# Teaching a nanobody to fit a bacterial lipoprotein, one substitution at a time

The target is a periplasmic or secreted lipoprotein, and the stretch used here may be only one domain of it.

Target sequence: MPKLKVLSGVDLIKLFEDFGFSVISQKGSHIKILRLHQGERQVLVFPNHKEIDKGTLKAIYRQATKYIPESELKGQFYYE

The binder is a nanobody, a single antibody domain that reaches its target mainly through three loops, CDR1 to CDR3.

Starting binder sequence: QVQLQESGGGLVQAGGSLRLSCKASGITSNLYAVTWYRQAPGKERELVALINVLGQGDTVDSVKGRFTISRDNVQNTVYLEMNNLKPEDTAVYYCNAVLRGSVRNYWGQGTQVTVSS

Folding the sequences together gives this model.
């Protein structure tokens, strides 16, 4: 089974910027990022922690696959 | 002190055009991402357009083909060009910006757009 990377909120911001997302707000510890893709509003929300817990990171990954093909995301979240 | 100032609103007849500007002042870094929102009386504020960190602009479906977002990084200004305006476009338009190197966002005070039938 591929091993999940250890990622921070800052890592996720930079990762998703390559797919056209941008930070648009922060409420408490959570950051909202947004892109418009083919006229569709696509939003992801995640904690801006120095280390995001494994379960949360998997949930973020699953939500992001609604917008970004898994083949493009997998190597960003998982080792080989 | 960071400030965002919208301008370019006004009264226009249906089918007309306006160009809104959102100028940032008091900043020490460049614009990262800018969004335009609008709020009609009795309605919730809604997203209209976004220009991202890569400089790619896009609009929501309801204004697609009529509105265009762009920016001038030298002037730290973002524009919303609005063509073929309809009465349902009547609202207060707000810009929201995030600066490079930060997750903090800033709001302008809004500019009124009124489209008469």
């Amino acid at each position: 089974m591929p091993k999940l990377k250890v990622l921070s909120g800052v890592d996720l911001i930079k990762l998703f910027e390559d797919f056209g997302f941008s930070v648009i707000s922060q409420k408490g510890s959570h950051i909202k990022i947004l892109r418009l893709h083919q006229g569709e509003r696509q939003v992801l929300v995640f904690p801006n922690h120095k280390e995001i817990d494994k379960g949360t990171l998997k949930a973020i990954y699953r939500q992001a696959t609604k917008y970004i093909p898994e083949s493009e995301l997998k190597g960003q979240f998982y080792y080989e | 002190q960071v400030q965002l100032q919208e301008s370019g609103g006004g009264l226009v007849q249906a089918g007309g055009s306006l160009r809104l500007s959102c100028k940032a002042s008091g900043i020490t870094s460049n614009l990262y991402a800018v969004t335009w929102y609008r709020q009609a009386p009795g309605k919730e504020r809604e997203l209209v357009a976004l220009i991202n960190v890569l400089g790619q602009g896009d609009t929501v479906d309801s204004v697609k083909g009529r509105f265009t977002i762009s920016r001038d990084n030298v002037q730290n200004t973002v524009y919303l060009e609005m063509n073929n305006l309809k009465p349902e476009d009547t609202a207060v338009y707000y810009c929201n910006a995030v600066l490079r190197g930060s997750v903090r966002n800033y709001w302008g005070q809004g500019t009124q757009v009124t489209v008469s039938s």

Residue numbers simply count along each chain, so they do not follow an antibody numbering scheme. The site on the target combines a helix carrying K14, E17 and D18 with neighbouring strands that include V23, I24, I31, L34 and L36. It therefore offers both charge and greasy surface. Structures and binding changes alike are computed by a model; none has been measured. Each mutant is compared with the current lead, which at first is the starting binder.

## 1. V34->A

Is the V34->A mutant worth synthesizing if my goal is tighter binding?

Prediction: Probably not; binding looks unchanged. V34 sits in CDR1 but has no lasting contact with the target, and neither does the alanine. The substitution trims a greasy side chain that is not part of the modelled interface, which plausibly explains the flat result. The starting binder remains the current lead.

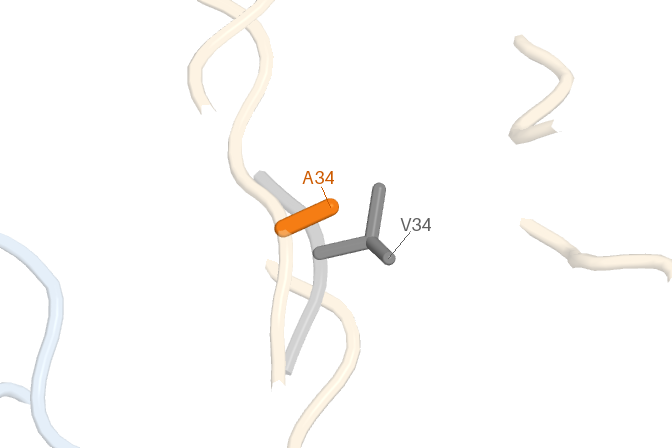
Close-up of V34->A, with the old side chain gray and the new one orange; no target residue is close enough to be drawn. These views use one predicted model apiece and draw its polar contacts as dashes; the description keeps to bonds found in a majority of the models.

## 2. V98->L

What verdict would you give V98->L for binding the target?

Prediction: Unfavourable; binding goes down. V98, in CDR3, rests against target I24. The longer leucine reaches both I24 and V23, and binder N105 gains a hydrogen bond to the backbone of I24. Elsewhere, binder Y32 loses its packing on S22 and its hydrogen bond to the backbone of V23, while binder V103 loses V23. The extra bulk may gain contact locally at its neighbours' expense. V98 stays.

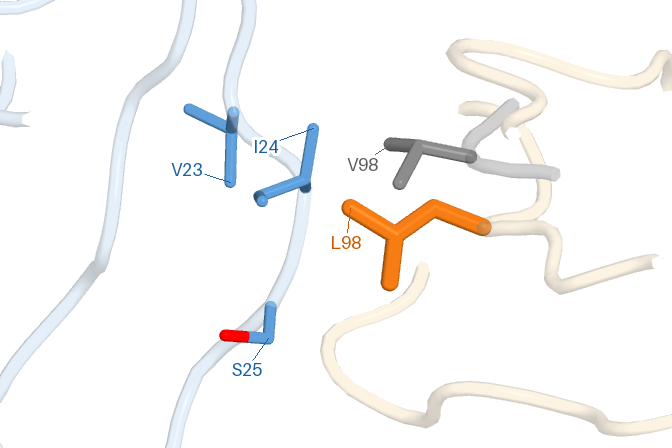
Close-up of V98->L beside target residues V23, I24 and S25.

## 3. V53->L

I would appreciate it if you could let me know whether the V53->L substitution tends to improve or spoil binding to the target.

Prediction: It tends to spoil it. V53, in CDR2, packs against the target's E17 in the current lead. Leucine is also greasy but larger, and it keeps no steady contact with the target. The added size probably suits this spot poorly. The lead keeps its valine.

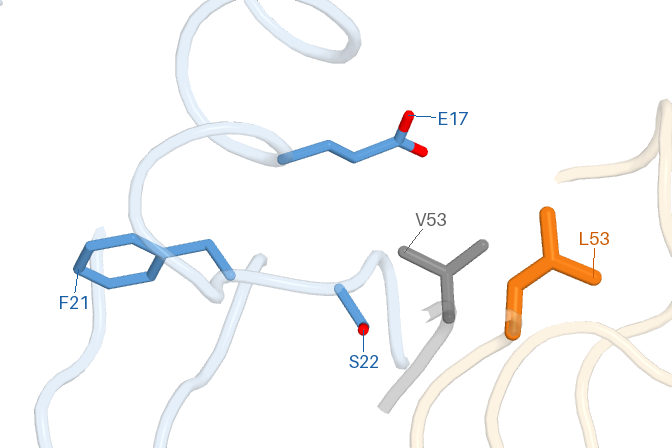
Close-up of V53->L with target residues E17, F21 and S22.

## 4. Y32->D

Is the Y32->D mutant worth synthesizing if my goal is tighter binding?

Prediction: No, it probably binds far worse. In the lead, the CDR1 tyrosine Y32 hydrogen-bonds to target E17, packs on E17, S22 and V23, and hydrogen-bonds to the backbone of V23. For the aspartate, the model cannot settle on a reliable placement, so its contacts cannot be read. A likely reason for the drop is that a negative charge replaces an aromatic ring beside the acidic E17. Y32 is retained.

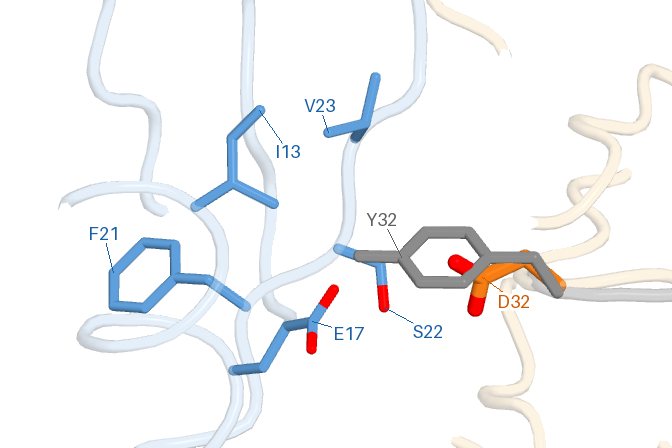
Close-up of Y32->D, the mutant laid onto the earlier design's pose, with target residues I13, E17, F21, S22 and V23.

## 5. Y32->H

What verdict would you give Y32->H for binding the target?

Prediction: Unfavourable; binding goes down, though less severely than with aspartate. Histidine keeps the hydrogen bond to target E17 but loses the tyrosine's packing and its bond to the backbone of V23. Binder L47 also lets go of L34. New hydrogen bonds from binder D58 to the backbone of Q38, and from N105 to that of I24, do not appear to compensate. The smaller ring probably covers less of the target. The starting binder is still the lead.

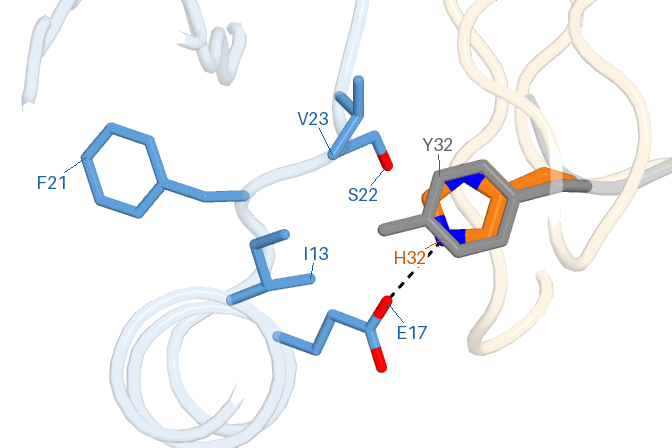
Close-up of Y32->H with target residues I13, E17, F21, S22 and V23.

## 6. S29->G

I would appreciate it if you could let me know whether the S29->G substitution tends to improve or spoil binding to the target.

Prediction: It tends to improve it. Residue 29, in CDR1, has no steady target contact as serine or as glycine, so any benefit must be indirect. Binder R100 now forms salt bridges with target E17 and D18, and binder L54 packs on D18. In exchange, Y32 gives up its hydrogen bond to E17 and its packing on E17 and S22. Pairing opposite charges may outweigh those losses. The current lead now carries S29->G.

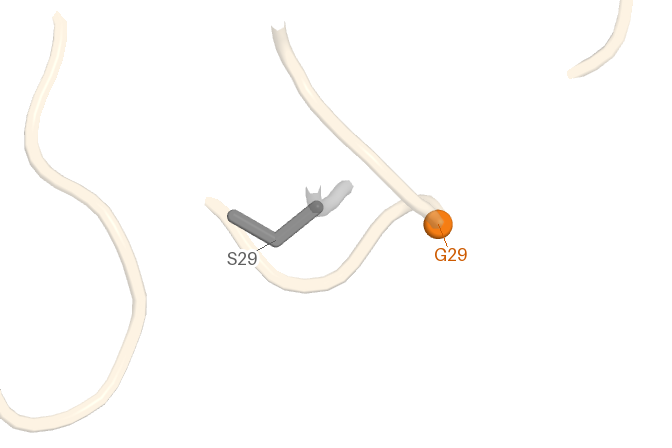
Close-up of S29->G, the old binder laid onto the new pose; no target residue is close enough to be drawn.

## 7. D58->N

Is the D58->N mutant worth synthesizing if my goal is tighter binding?

Prediction: No, it probably binds far worse. D58, in CDR2, packs on the target's L36, and asparagine does too. Yet the whole pose shifts: R100 loses its salt bridge with E17, the backbone of binder G101 loses its hydrogen bond to E17, and L54 leaves D18. Y32 regains packing on E17, and the backbone of V53 bonds to S22. Asparagine is similar in size but lacks the negative charge, so that charge probably matters here. D58 stays in the lead.

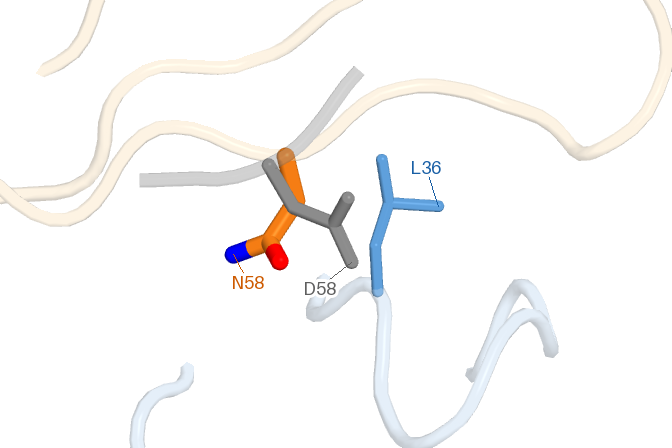
Close-up of D58->N with target residue L36.

## 8. L50->Y

What verdict would you give L50->Y for binding the target?

Prediction: Unfavourable; binding goes down sharply. L50, in CDR2, only grazes target L34 in the current lead. With tyrosine, the model finds no pose it can trust, so there are no new contacts to interpret. A plausible reading is that the large aromatic ring is too bulky for this position. Leucine is kept.

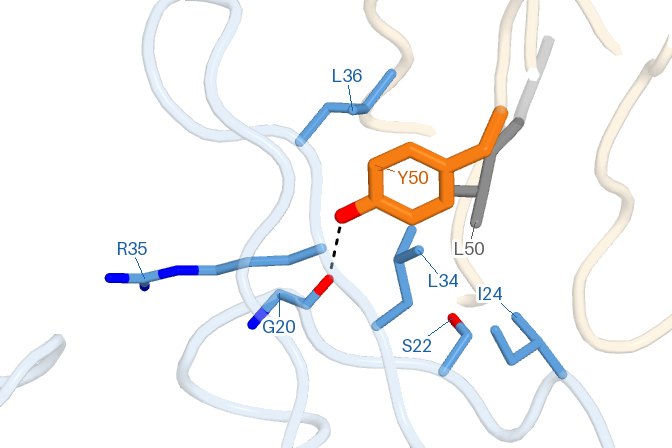
Close-up of L50->Y with target residues G20, S22, I24, L34, R35 and L36.

## 9. N105->Q

I would appreciate it if you could let me know whether the N105->Q substitution tends to improve or spoil binding to the target.

Prediction: It tends to improve it. N105, in CDR3, lightly brushes target V23, I24 and S25; glutamine brushes only I24 and S25. Both side chains are polar and uncharged, with glutamine slightly longer. The contacts do not account for the gain, so its cause stays open. The lead now combines S29->G with N105->Q.

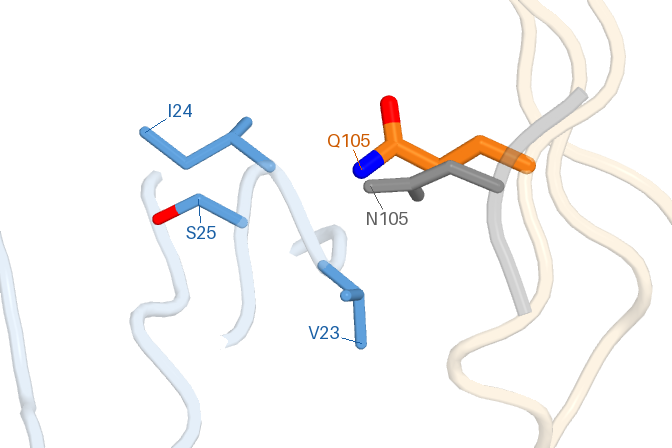
Close-up of N105->Q with target residues V23, I24 and S25.

## 10. A33->S

Is the A33->S mutant worth synthesizing if my goal is tighter binding?

Prediction: Yes, likely worth it. Residue 33, in CDR1, makes only slight contact with target S22, before and after. The visible changes involve binder R100, which loses its salt bridge with E17 and now packs on K14, a residue of the same charge. Neither change looks helpful by itself, so the contacts leave this improvement unexplained. A33->S joins S29->G and N105->Q in the lead.

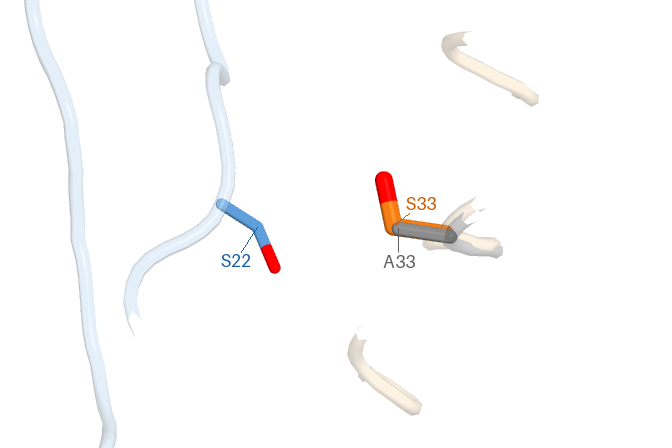
Close-up of A33->S with target residue S22.

## 11. R100->G

What verdict would you give R100->G for binding the target?

Prediction: Unfavourable; binding goes down by a large margin. In the current lead, R100 in CDR3 forms a salt bridge with target D18 and packs on K14 and E17, despite sitting near K14's like charge. Glycine has no side chain to replace any of this and makes no steady contact. Losing the positive charge beside an acidic patch is the likely cost. The arginine remains.

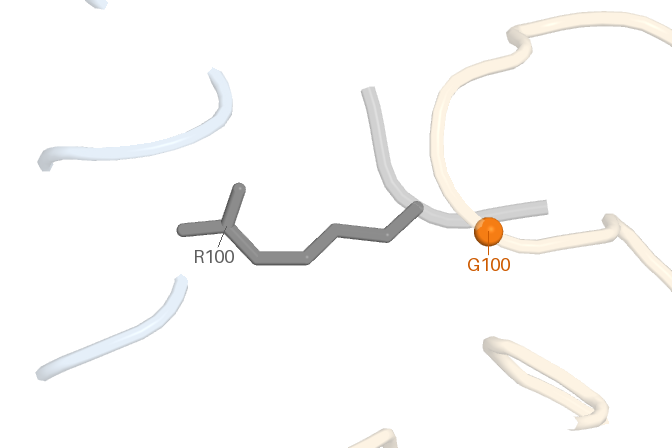
Close-up of R100->G, the old binder laid onto the new pose; no target residue is close enough to be drawn.

## 12. V34->A, in the newer lead

I would appreciate it if you could let me know whether the V34->A substitution tends to improve or spoil binding to the target, now that the lead has changed.

Prediction: It tends to spoil it, and badly. Residue 34 still has no steady target contact with either side chain. Around it, Y32 returns to E17 and S22, while R100 loses its packing on K14 and E17. The same substitution is neutral in the starting binder, so its effect depends on the background. The contact changes hint at an indirect effect but do not prove one. V34 stays.

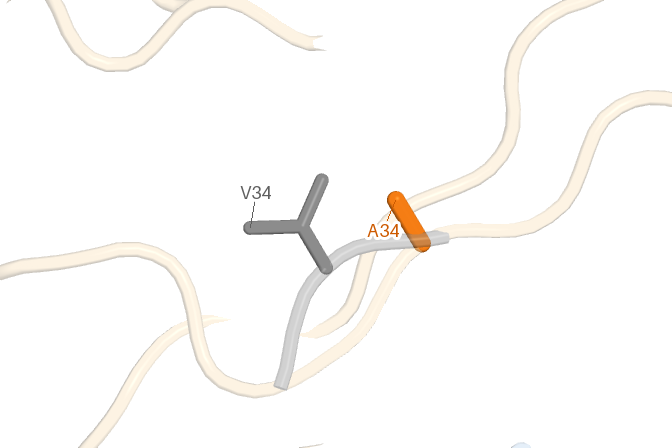
Close-up of V34->A in the newer lead; no target residue is close enough to be drawn.

## 13. R100->N

Is the R100->N mutant worth synthesizing if my goal is tighter binding?

Prediction: No, it probably binds far worse. Asparagine is polar but shorter and uncharged, so it cannot replace arginine's salt bridge with target D18, and it makes no steady contact. The pose shifts as well: binder N52 leaves G20, the backbone of G101 loses its hydrogen bond to E17, and V103 loses I31. As with glycine, the missing positive charge is the likeliest culprit. The lead does not change.

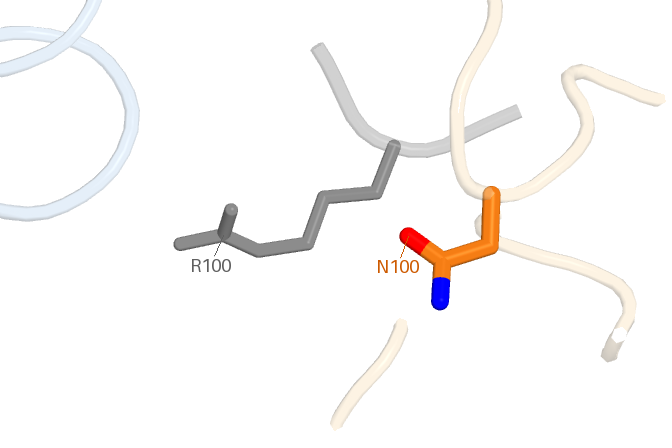
Close-up of R100->N, the old binder laid onto the new pose; no target residue is close enough to be drawn.

## 14. Y32->F

What verdict would you give Y32->F for binding the target?

Prediction: Neutral; binding is flat. In this lead, Y32 no longer holds the target steadily, and phenylalanine does not either. The two differ only by a hydroxyl group, which apparently has no important partner here. Tyrosine is kept.

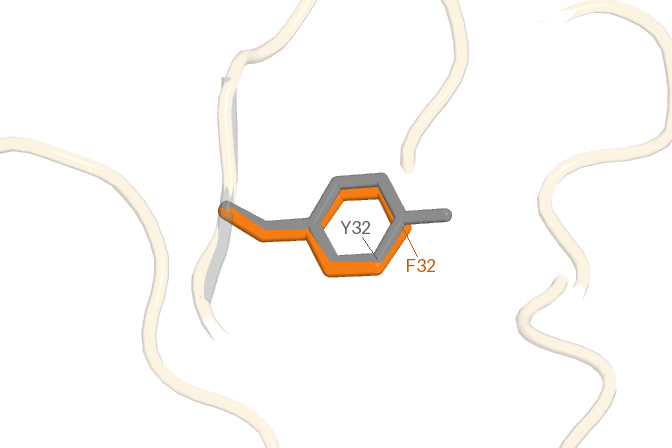
Close-up of Y32->F; no target residue is close enough to be drawn.

## 15. S33->T

I would appreciate it if you could let me know whether the S33->T substitution tends to improve or spoil binding to the target.

Prediction: It tends to spoil it, by a wide margin. Threonine actually touches more of the target than serine: it packs on S22 and V23 and hydrogen-bonds to the backbone of V23. Y32 also returns to E17 and V23. Meanwhile, N52 loses G20 and R100 loses K14. The slightly larger side chain may disturb a better overall arrangement. Serine holds its place.

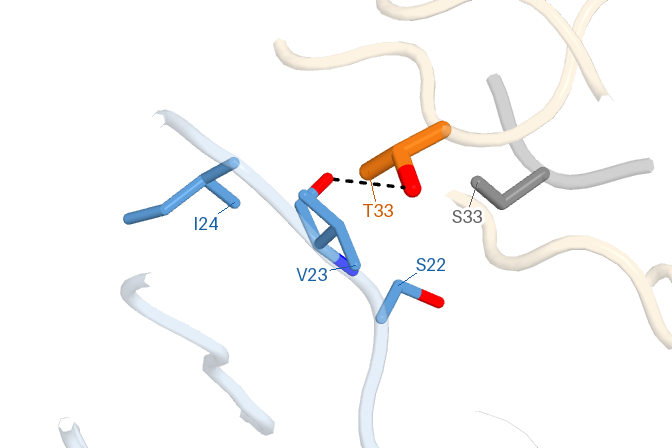
Close-up of S33->T with target residues S22, V23 and I24.

## 16. V103->L

Is the V103->L mutant worth synthesizing if my goal is tighter binding?

Prediction: No, it probably binds far worse. V103, in CDR3, packs on target Q26 and I31; leucine packs on V23 instead, and the pose shifts. Y32 regains E17 and S22, but N52 loses G20 and R100 loses K14. The larger side chain probably fits this spot less well. Valine is retained.

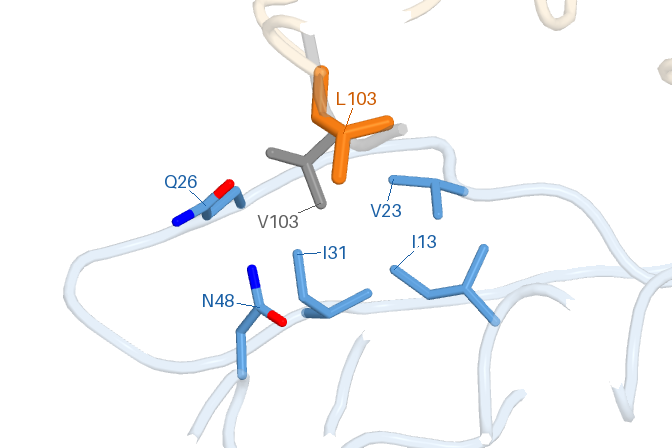
Close-up of V103->L with target residues I13, V23, Q26, I31 and N48.

## The best design and what this target wants

The overall best is the lead carrying S29->G, N105->Q and A33->S, predicted to bind far better than the starting binder.

Final binder sequence: QVQLQESGGGLVQAGGSLRLSCKASGITGNLYSVTWYRQAPGKERELVALINVLGQGDTVDSVKGRFTISRDNVQNTVYLEMNNLKPEDTAVYYCNAVLRGSVRQYWGQGTQVTVSS

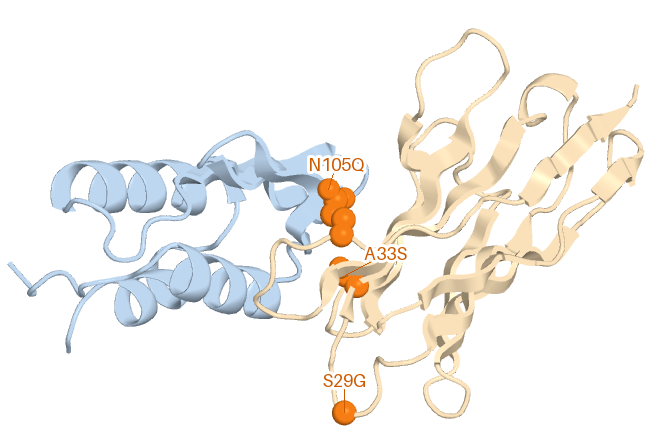
The whole final complex, with the target pale blue, the binder pale orange and the side chains that differ from the start shown as orange spheres.

The predictions favor a positive, long side chain at position 100, where arginine meets the target's acidic D18 and E17; both neutral replacements are predicted to be much weaker. They favor compact valine over leucine at 53, 98 and 103, next to E17, I24, and Q26 with I31 respectively. At 58, aspartate is preferred to asparagine even though both touch L36. N52 and the backbone of G101 also hold G20 and E17 in the final model, though neither position is tested directly.

Position 50 favors leucine over tyrosine. Position 33 favors serine over both alanine and threonine, while 29 favors glycine and 105 glutamine, for reasons the contacts leave unclear. Position 32 depends on context: aspartate and histidine hurt in the starting binder, whereas phenylalanine matches tyrosine in the later lead. V34 is also best left alone there, despite touching nothing.

What to avoid, then, is removing the positive charge at 100, placing an acid at 32 opposite E17, or adding bulk at the tested valines. More contacts at one residue do not guarantee a better predicted binder: V98->L and S33->T both gain local contact and still rank lower.